# Designing a minibinder for a Desulfatibacillum AAA+ ATPase domain-containing protein

Target sequence: MKAHDNPFASRYMDSLPYIPIGTDWERILGGLKNQSGRGAVVGPKGTGKTTFLEELKRRLSREGYTVHLLRLNQERKRPDREEVRQICSGLDLQSAVLLDGAEQLSRLGWISFVFKTRKAGILVASSHSPGLLPTLLKTTATPELLQILANRLLPEDSPLEPEHSFRLFHARNGNLRLALMDLYDIWARR

Starting binder sequence: MTIREAFSPLSDEEYEQAKEYAKELHEEGYSFRAIQKKVQGKYGLPKKVLKIIRRLFEYRFFPI

The predicted pose of the binder on its target:
Amino acid sequence: MKAHDNPFASRYMDSLPYIPIGTDWERILGGLKNQSGRGAVVGPKGTGKTTFLEELKRRLSREGYTVHLLRLNQERKRPDREEVRQICSGLDLQSAVLLDGAEQLSRLGWISFVFKTRKAGILVASSHSPGLLPTLLKTTATPELLQILANRLLPEDSPLEPEHSFRLFHARNGNLRLALMDLYDIWARR
Amino acid sequence: MTIREAFSPLSDEEYEQAKEYAKELHEEGYSFRAIQKKVQGKYGLPKKVLKIIRRLFEYRFFPI
């Protein structure tokens, strides 16, 4: 099968903004300040936690922060020790540390990470469950959000219909990442 | 089975190359099935690789 430009390719997916539902960035950033620069983004897989952290990185960078974003997942359950050491040697109040996938760390690994990053002005972590840091944001996903995201990527004359969005969303139990990957494959098979 | 175990015949350097190749194919718009077949063929990998390419993208290349 010949390759075609796919609107759901990772380069286009990487450009999607985080779209706050029921809040806005002013309230989010204000909440972070009210929590002394510490916060957790809590929600299930594929509900936008990574996208939120990337948007937060961009916004904090514009405010003059030096931002370090670390990602953990089932393939990388611990951050690189040398990378963490180098990051932590220069942390100050104008530093932000963002940890995606904090649920991958052991309890001792989390305690160690919090200690090593204590000098940073900002520490935000994503996780599936609350309790690691004061909750800053609970991510939620809806069929309507899936539709909005997909329609940002699709040609204007070929929007995702609400009924199709509903089916895709629920087929993946509300996992936006997996639903968007299904859309990729649907497009690729055209 | 882990993704790395499915690619076990490859050295770590070849594994990173295979991942980049898969990402390039994805950027070109190939279906996951086509990507699986191309990666398996290019690197001479066992058919078990056919089942795990989608998982590679779930954990590495889709930032949502």
């Amino acid at each position: 099968m010949k390759a075609h430009d796919n609107p759901f390719a990772s380069r286009y997916m990487d450009s999607l903004p985080y779209i706050p539902i029921g809040t806005d960035w002013e309230r989010i950033l204000g909440g972070l300040k009210n929590q002394s620069g510490r916060g957790a983004v809590v929600g299930p897989k594929g509900t936008g936690k990574t996208t939120f952290l990337e948007e937060l990185k961009r916004r904090l960078s514009r405010e003059g922060y030096t931002v370090h974003l670390l990602r953990l997942n089932q393939e990388r359950k611990r951050p690189d020790r040398e990378e963490v050491r180098q990051i932590c040697s220069g942390l100050d109040l104008q530093s932000a540390v963002l940890l995606d996938g904090a649920e991958q760390l052991s309890r001792l690994g989390w305690i160690s990470f919090v200690f090593k990053t204590r000098k940073a002005g900002i520490l935000v972590a994503s996780s599936h469950s609350p309790g690691l840091l004061p909750t800053l944001l609970k991510t939620t996903a809806t069929p309507e959000l899936l539709q909005i995201l997909a329609n940002r990527l699709l040609p204007e004359d070929s929007p995702l219909e609400p009924e199709h969005s509903f089916r895709l969303f629920h087929a993946r139990n509300g996992n936006l990442r997996l639903a968007l990957m299904d859309l990729y494959d649907i497009w690729a098979r055209r | 089975m882990t993704i790395r175990e499915a690619f076990s015949p490859l050295s770590d350097e070849e594994y990173e190359q295979a991942k980049e190749y898969a990402k390039e194919l994805h950027e070109e718009g190939y279906s996951f099935r086509a990507i699986q077949k191309k990666v398996q063929g290019k690197y001479g990998l066992p058919k078990k690789v056919l089942k795990i390419i989608r998982r590679l993208f779930e954990y590495r290349f889709f930032p949502i």

All structures and binding outcomes described here are computed predictions, and none comes from a laboratory measurement.

1. What happens when the binder takes H26N, E27R and R54M together? The variant scores below the parent sequence and has no reliable binding pose. In the binder's second helix, H26 rests against target A9, S10 and Y184, while E27 hydrogen-bonds to target S10 and forms a salt bridge with R11. R54, in the fourth helix, pairs with target D182. The replacements remove both charge pairs and put a positive charge beside R11, which plausibly explains the loss, though their effects cannot be separated.

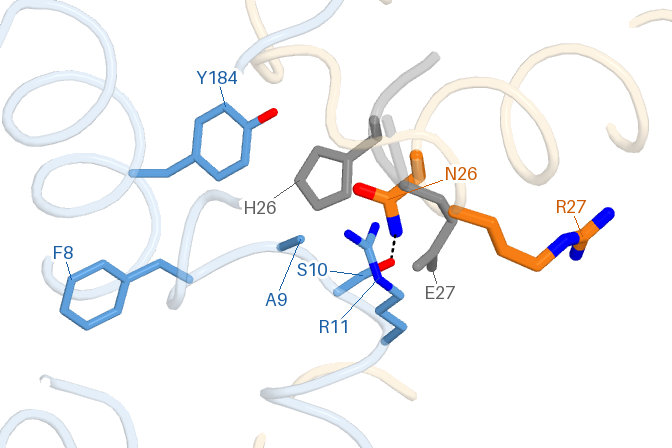
H26N and E27R near target A9, S10, R11 and Y184, with old side chains gray, new ones orange and target residues blue. In every panel, a dashed line is a polar contact in that particular model; a bond that most other predictions lack is treated as absent in the text.

2. How does Y59N, in the binder's fourth helix, fare? Predicted binding is about unchanged, so the parent sequence stays. The tyrosine lies against target N73 and Q74, whereas the smaller asparagine only grazes them and R177. A backbone hydrogen bond between binder E28 and target H4 also disappears. Neither that bond nor the aromatic ring seems essential.

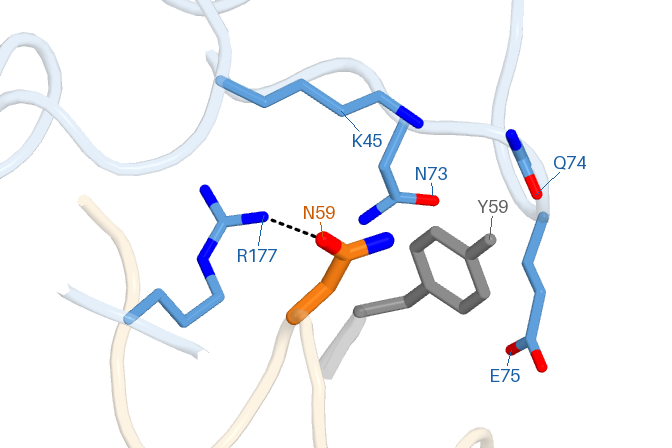
Y59N with target N73, Q74 and R177.

3. What do Y15N, E28L and E58K do as a set? They are predicted to diminish binding, and the variant cannot be placed on the target with confidence. In the parent sequence, binder Y15 just brushes target E75, E28 bonds to target H4 through its backbone, and E58 lies against target L178 and M181. A lysine at 58 may be unwelcome so near target R177, but this step does not test it alone.

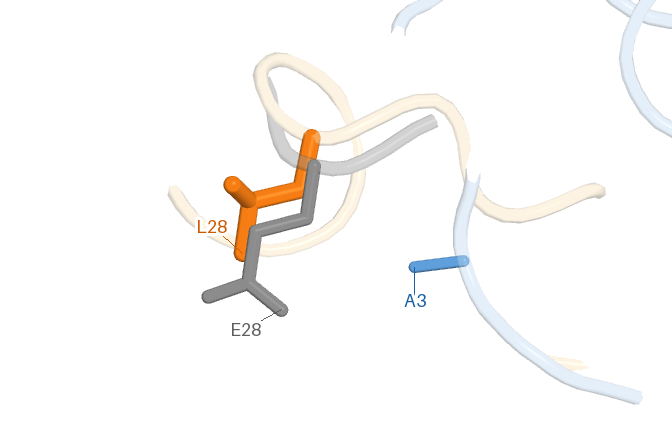
E28L near target A3, with the variant laid onto the earlier design's pose.

4. Does I3F, in the binder's first helix, make a difference? It scores level with the parent sequence and is not kept. Phenylalanine leans on target E75 just as isoleucine does, and binder I64 picks up a contact with target L180. A larger hydrophobic group probably has little to offer a charged neighbor like E75.

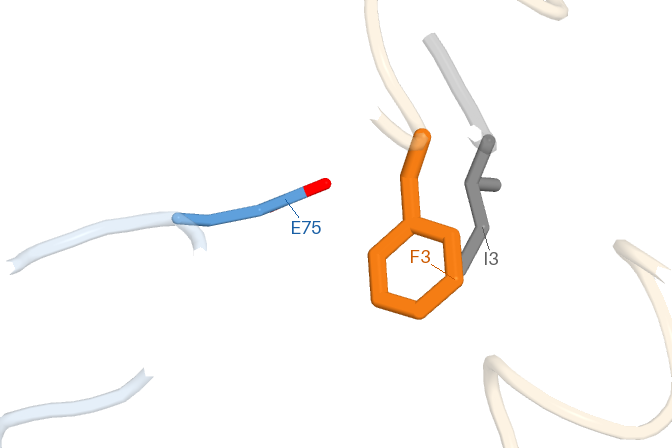
I3F beside target E75.

5. What follows from replacing three consecutive binder residues, with E28M, G29V and Y30I? The result is a predicted loss, with no dependable pose. This stretch ends the second helix and enters a loop, where G29 lightly touches target H4, N6, Y184 and A188. Binder Y30 sits against target A3 and makes a backbone hydrogen bond to Y184. Glycine allows backbone angles that valine resists, so the turn may be distorted, although any of the replacements could be responsible.

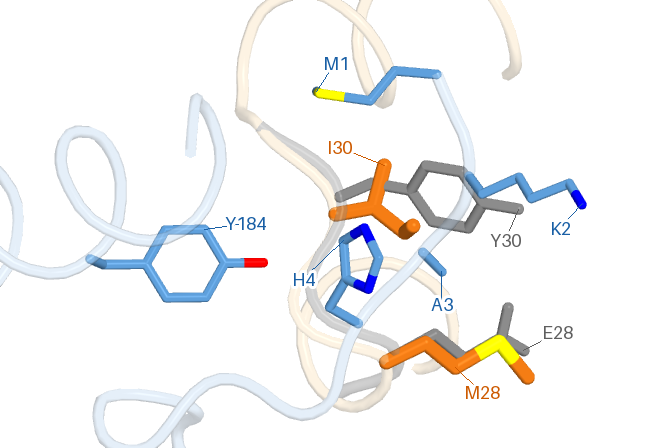
E28M and Y30I near target A3, H4 and Y184, with the variant laid onto the earlier design's pose.

6. How does the binder respond to Y15D, E27F and E28S, all in its second helix? It scores below the parent sequence, and its position on the target becomes uncertain. Phenylalanine cannot supply the side-chain hydrogen bonds or the salt bridge that E27 makes with target S10 and R11. Y15D also brings a negative charge near target E75. Both are reasonable suspects, and the part played by E28S is unknown.

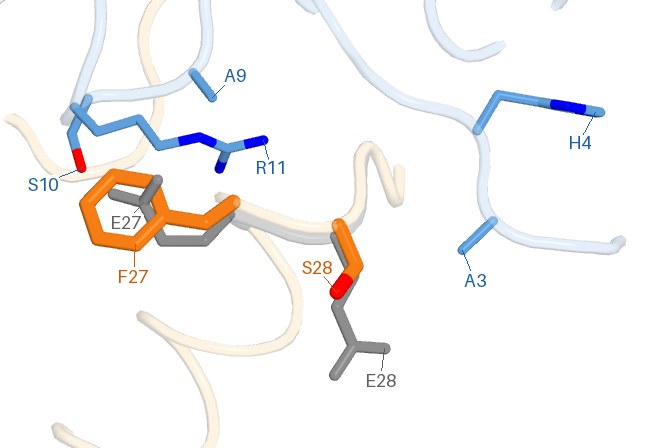
E27F and E28S near target H4, S10 and R11, with the variant laid onto the earlier design's pose.

7. What comes of F32Y, in the binder's third helix? This replacement is predicted to boost binding, and the variant becomes the parent sequence. Both rings nestle against target M181, Y184 and D185, with the same backbone hydrogen bond to D185. Elsewhere, binder R55 gains a salt bridge with target E75 and binder P63 loses touch with target D14. The local contacts do not explain the gain, which may reflect a small shift in how the binder sits.

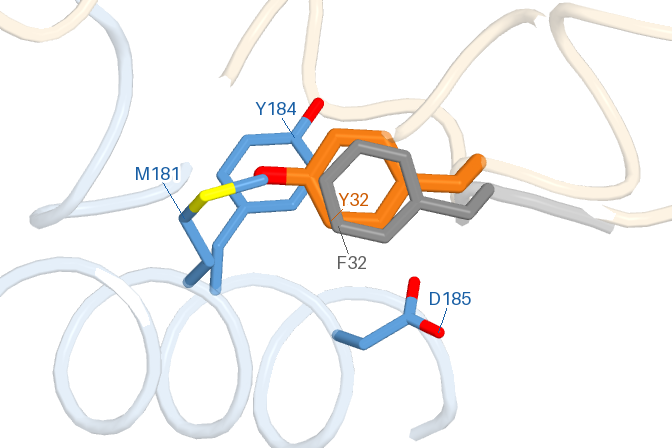
F32Y against target M181, Y184 and D185.

8. What is the effect of pairing T2V with E28N? The pair brings a large predicted loss and leaves no trustworthy pose. Binder T2, just ahead of the first helix, only skims target E75, and E28 reaches target H4 through backbone atoms that asparagine also has. These contacts hardly account for so large a drop. Asparagine is a poorer helix former than glutamate, so the cause might lie in the binder's own shape.

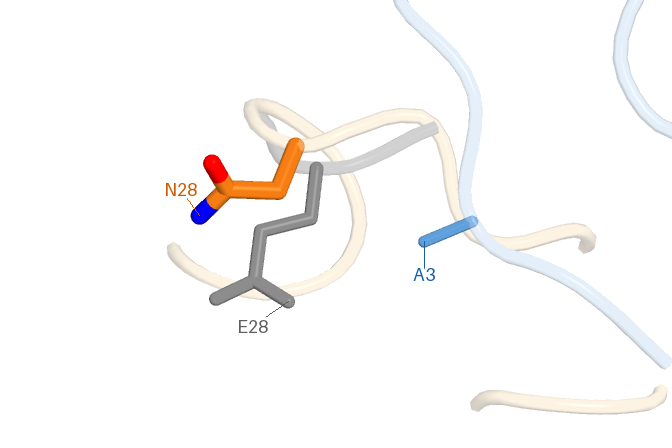
E28N near target A3, with the variant laid onto the earlier design's pose.

9. Where do T2Y, I3N and S31W lead? The variant scores far below the parent sequence, with no convincing placement on the target. Before the change, binder T2 and I3 both meet target E75, I3 through packing and a backbone hydrogen bond. Binder S31 lies in a loop, just within reach of target Y184, D185 and A188. Tryptophan may be too bulky there, or the other replacements may unsettle the first helix.

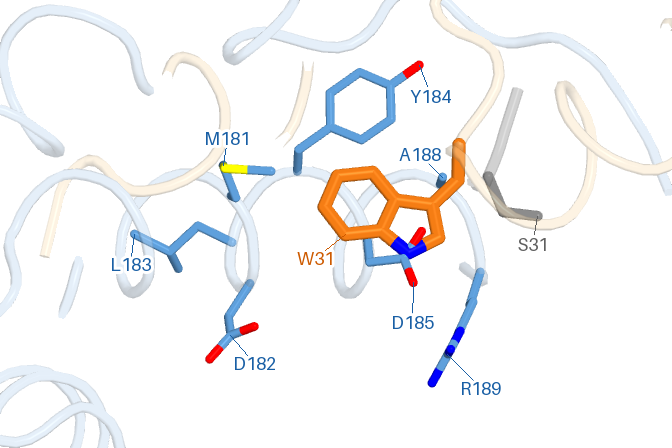
S31W near target Y184, D185 and A188, with the variant laid onto the earlier design's pose.

10. What happens with two new glutamates in the binder's fourth helix, Y59E and R60E? There is a predicted gain, and both pass into the parent sequence. Binder 59 trades the tyrosine's contacts with target N73, Q74 and E75 for a salt bridge with K45 and a backbone hydrogen bond to R71. Binder R60 has no consistent partner, while E60 lightly touches target R71, N73 and E75. The binder E28 bond to target H4 is lost. Added negative charge may suit the nearby lysine and arginine, but the credit belongs to the pair.

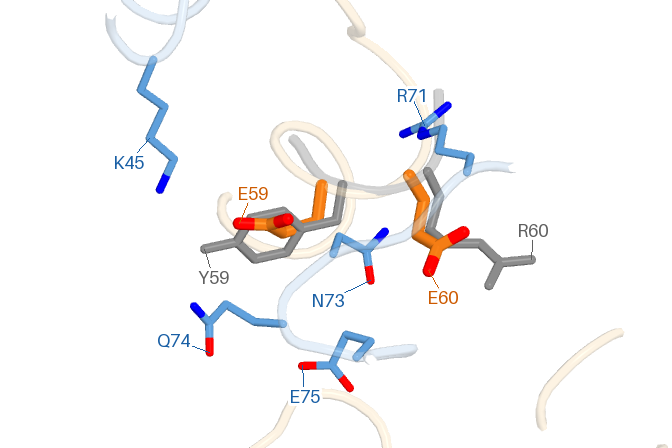
Y59E and R60E with target K45, R71, N73, Q74 and E75.

11. How do Y32F, F57A and P63R fare together? They score above the parent sequence, and all three are carried forward, undoing the replacement from step 7. Binder 32 keeps its contacts, and binder 57, in the fourth helix, only grazes target M181 with either side chain. In the binder's tail, P63 rests on target T50, whereas R63 forms a salt bridge with E54, lies against D14 and bonds to it through the backbone. Binder H26 also gains a hydrogen bond to target Y184, while E27 and F62 give up some contacts. An arginine between two acidic residues is an appealing explanation, though it is not tested alone.

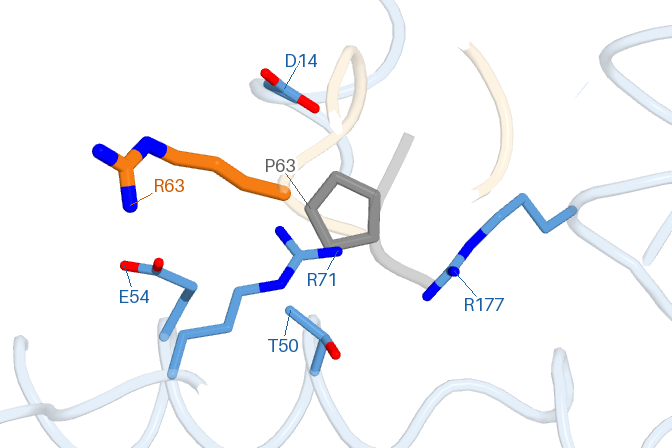
P63R with target D14, T50 and E54.

12. What about two replacements that stay within their chemical class, E27D and F62W? They are predicted to diminish binding sharply, and no reliable pose emerges. Aspartate keeps the charge of binder E27 but is one carbon shorter, so it may reach target S10 and R11 poorly. Binder F62, in the tail, fits against target S10, M13 and M181, where tryptophan may lack room. Either mismatch in size could be enough.

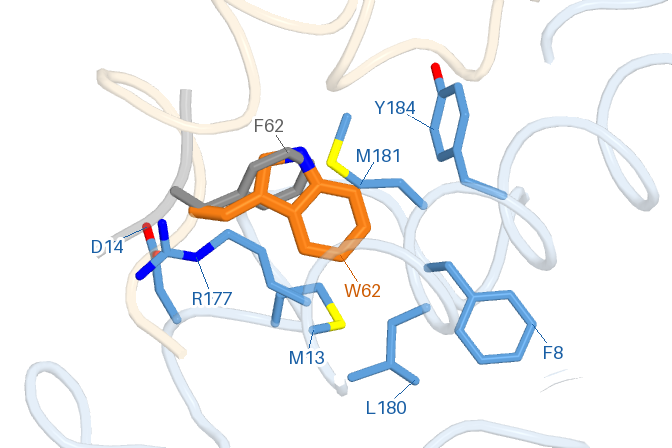
F62W among target M13, R177, M181 and Y184.

13. What results from V49T and E59Q, both in the binder's fourth helix? The outcome is a predicted gain, making this variant the parent sequence. Binder 49 has no lasting target contact before or after. Q59 gives up the salt bridge to target K45 and settles against N73 and E75. Binder Y15 now packs against target E75 and binder K19 forms a salt bridge with it, as binder I3 lets go. Binder E58 exchanges a backbone hydrogen bond to target R177 for a salt bridge. Removing a negative charge near E75 may permit this rearrangement, though V49T could contribute through the fold.

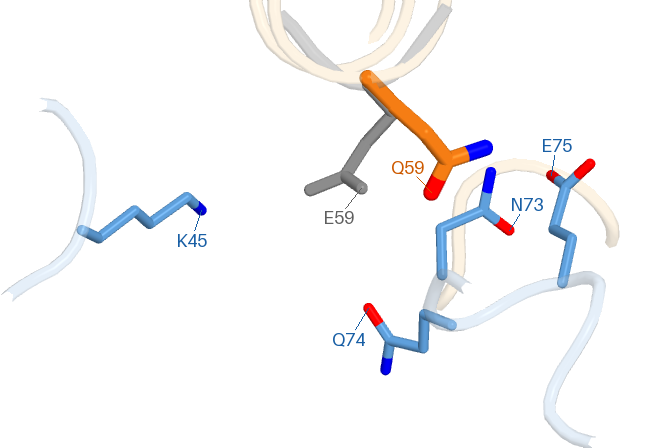
E59Q with target K45, N73 and E75.

14. How does the combination of E27F and F32M perform? It scores far below the parent sequence. Binder F27 still lies against target R11 and keeps its backbone bond there, but loses the salt bridge and the hydrogen bond to S10. Binder M32 touches only target Y184, giving up M181 and D185. Binder H26 also loses its hydrogen bonds to Y184. Neighboring anchors weaken at once, which probably accounts for the size of the loss.

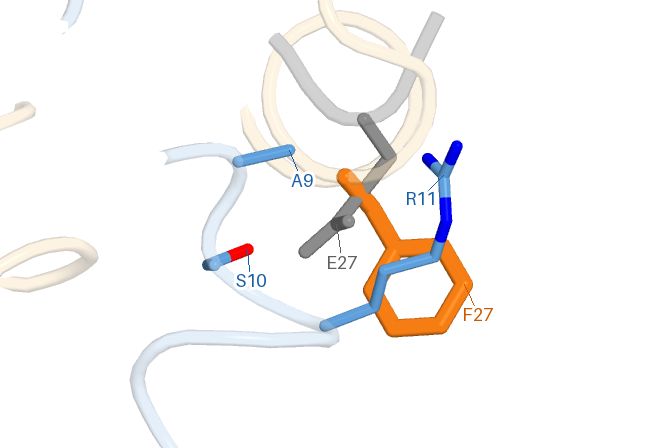
E27F beside target A9, S10 and R11.

15. What do S31M and E58A change? Predicted binding holds about steady, and the parent sequence is retained. Binder M31 makes a firm contact with target R189, which serine only brushes. Binder A58 keeps target M181 but loses the glutamate's salt bridges with K45 and R177 and its packing against L178. The effects may cancel, or both may be small.

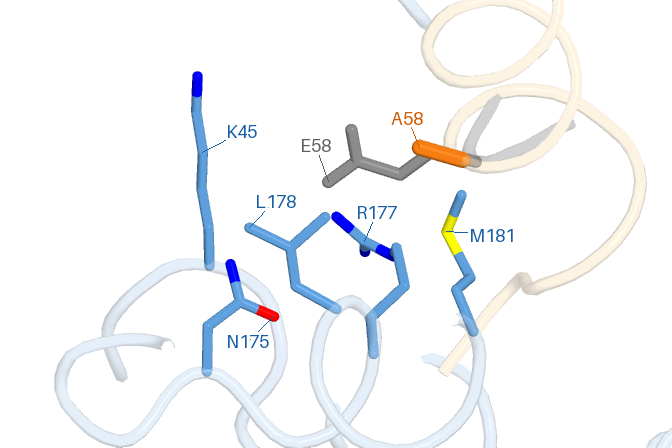
E58A with target K45, R177, L178 and M181.

The best design overall comes from step 13. It carries V49T, F57A, Y59Q, R60E and P63R, scores far above the starting binder and has a confidently predicted interface.

Final binder sequence: MTIREAFSPLSDEEYEQAKEYAKELHEEGYSFRAIQKKVQGKYGLPKKTLKIIRRLAEQEFFRI

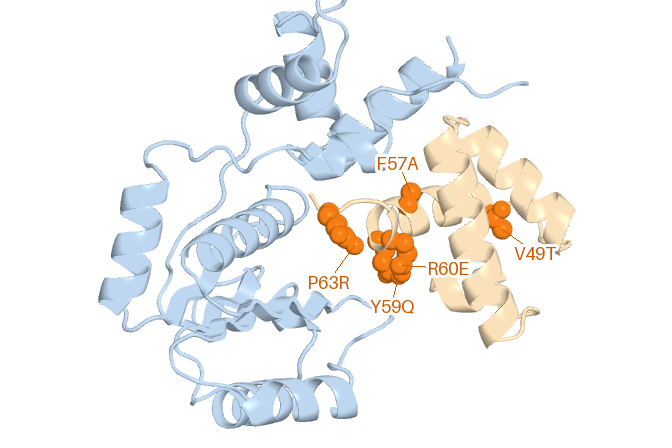
The whole final complex, with the target pale blue, the binder pale orange and side chains that differ from the start as orange spheres.

What, then, does this target want? The predictions favor a binder that covers target M181 and Y184 while pairing with the surrounding charges. That means an aromatic ring, phenylalanine or tyrosine, at binder 32, and phenylalanine at 62 against target M13 and M181. They also favor keeping binder H26 and Y30 by target Y184, a full-length glutamate at 27 for target S10 and R11, and R54 opposite target D182.

At the edges, the favored design has neutral, polar Q59 near target N73 and E75, binder Y15 and K19 on target E75, and arginine at 63 by target D14. Binder E58 pairs with target K45 and R177, though alanine is tolerated there alongside S31M.

The predictions argue against altering binder 26 to 30, swapping the ring at 32 for methionine, or placing tryptophan at 31 or 62. Each of these warnings comes from combined replacements, so none is established for a single position.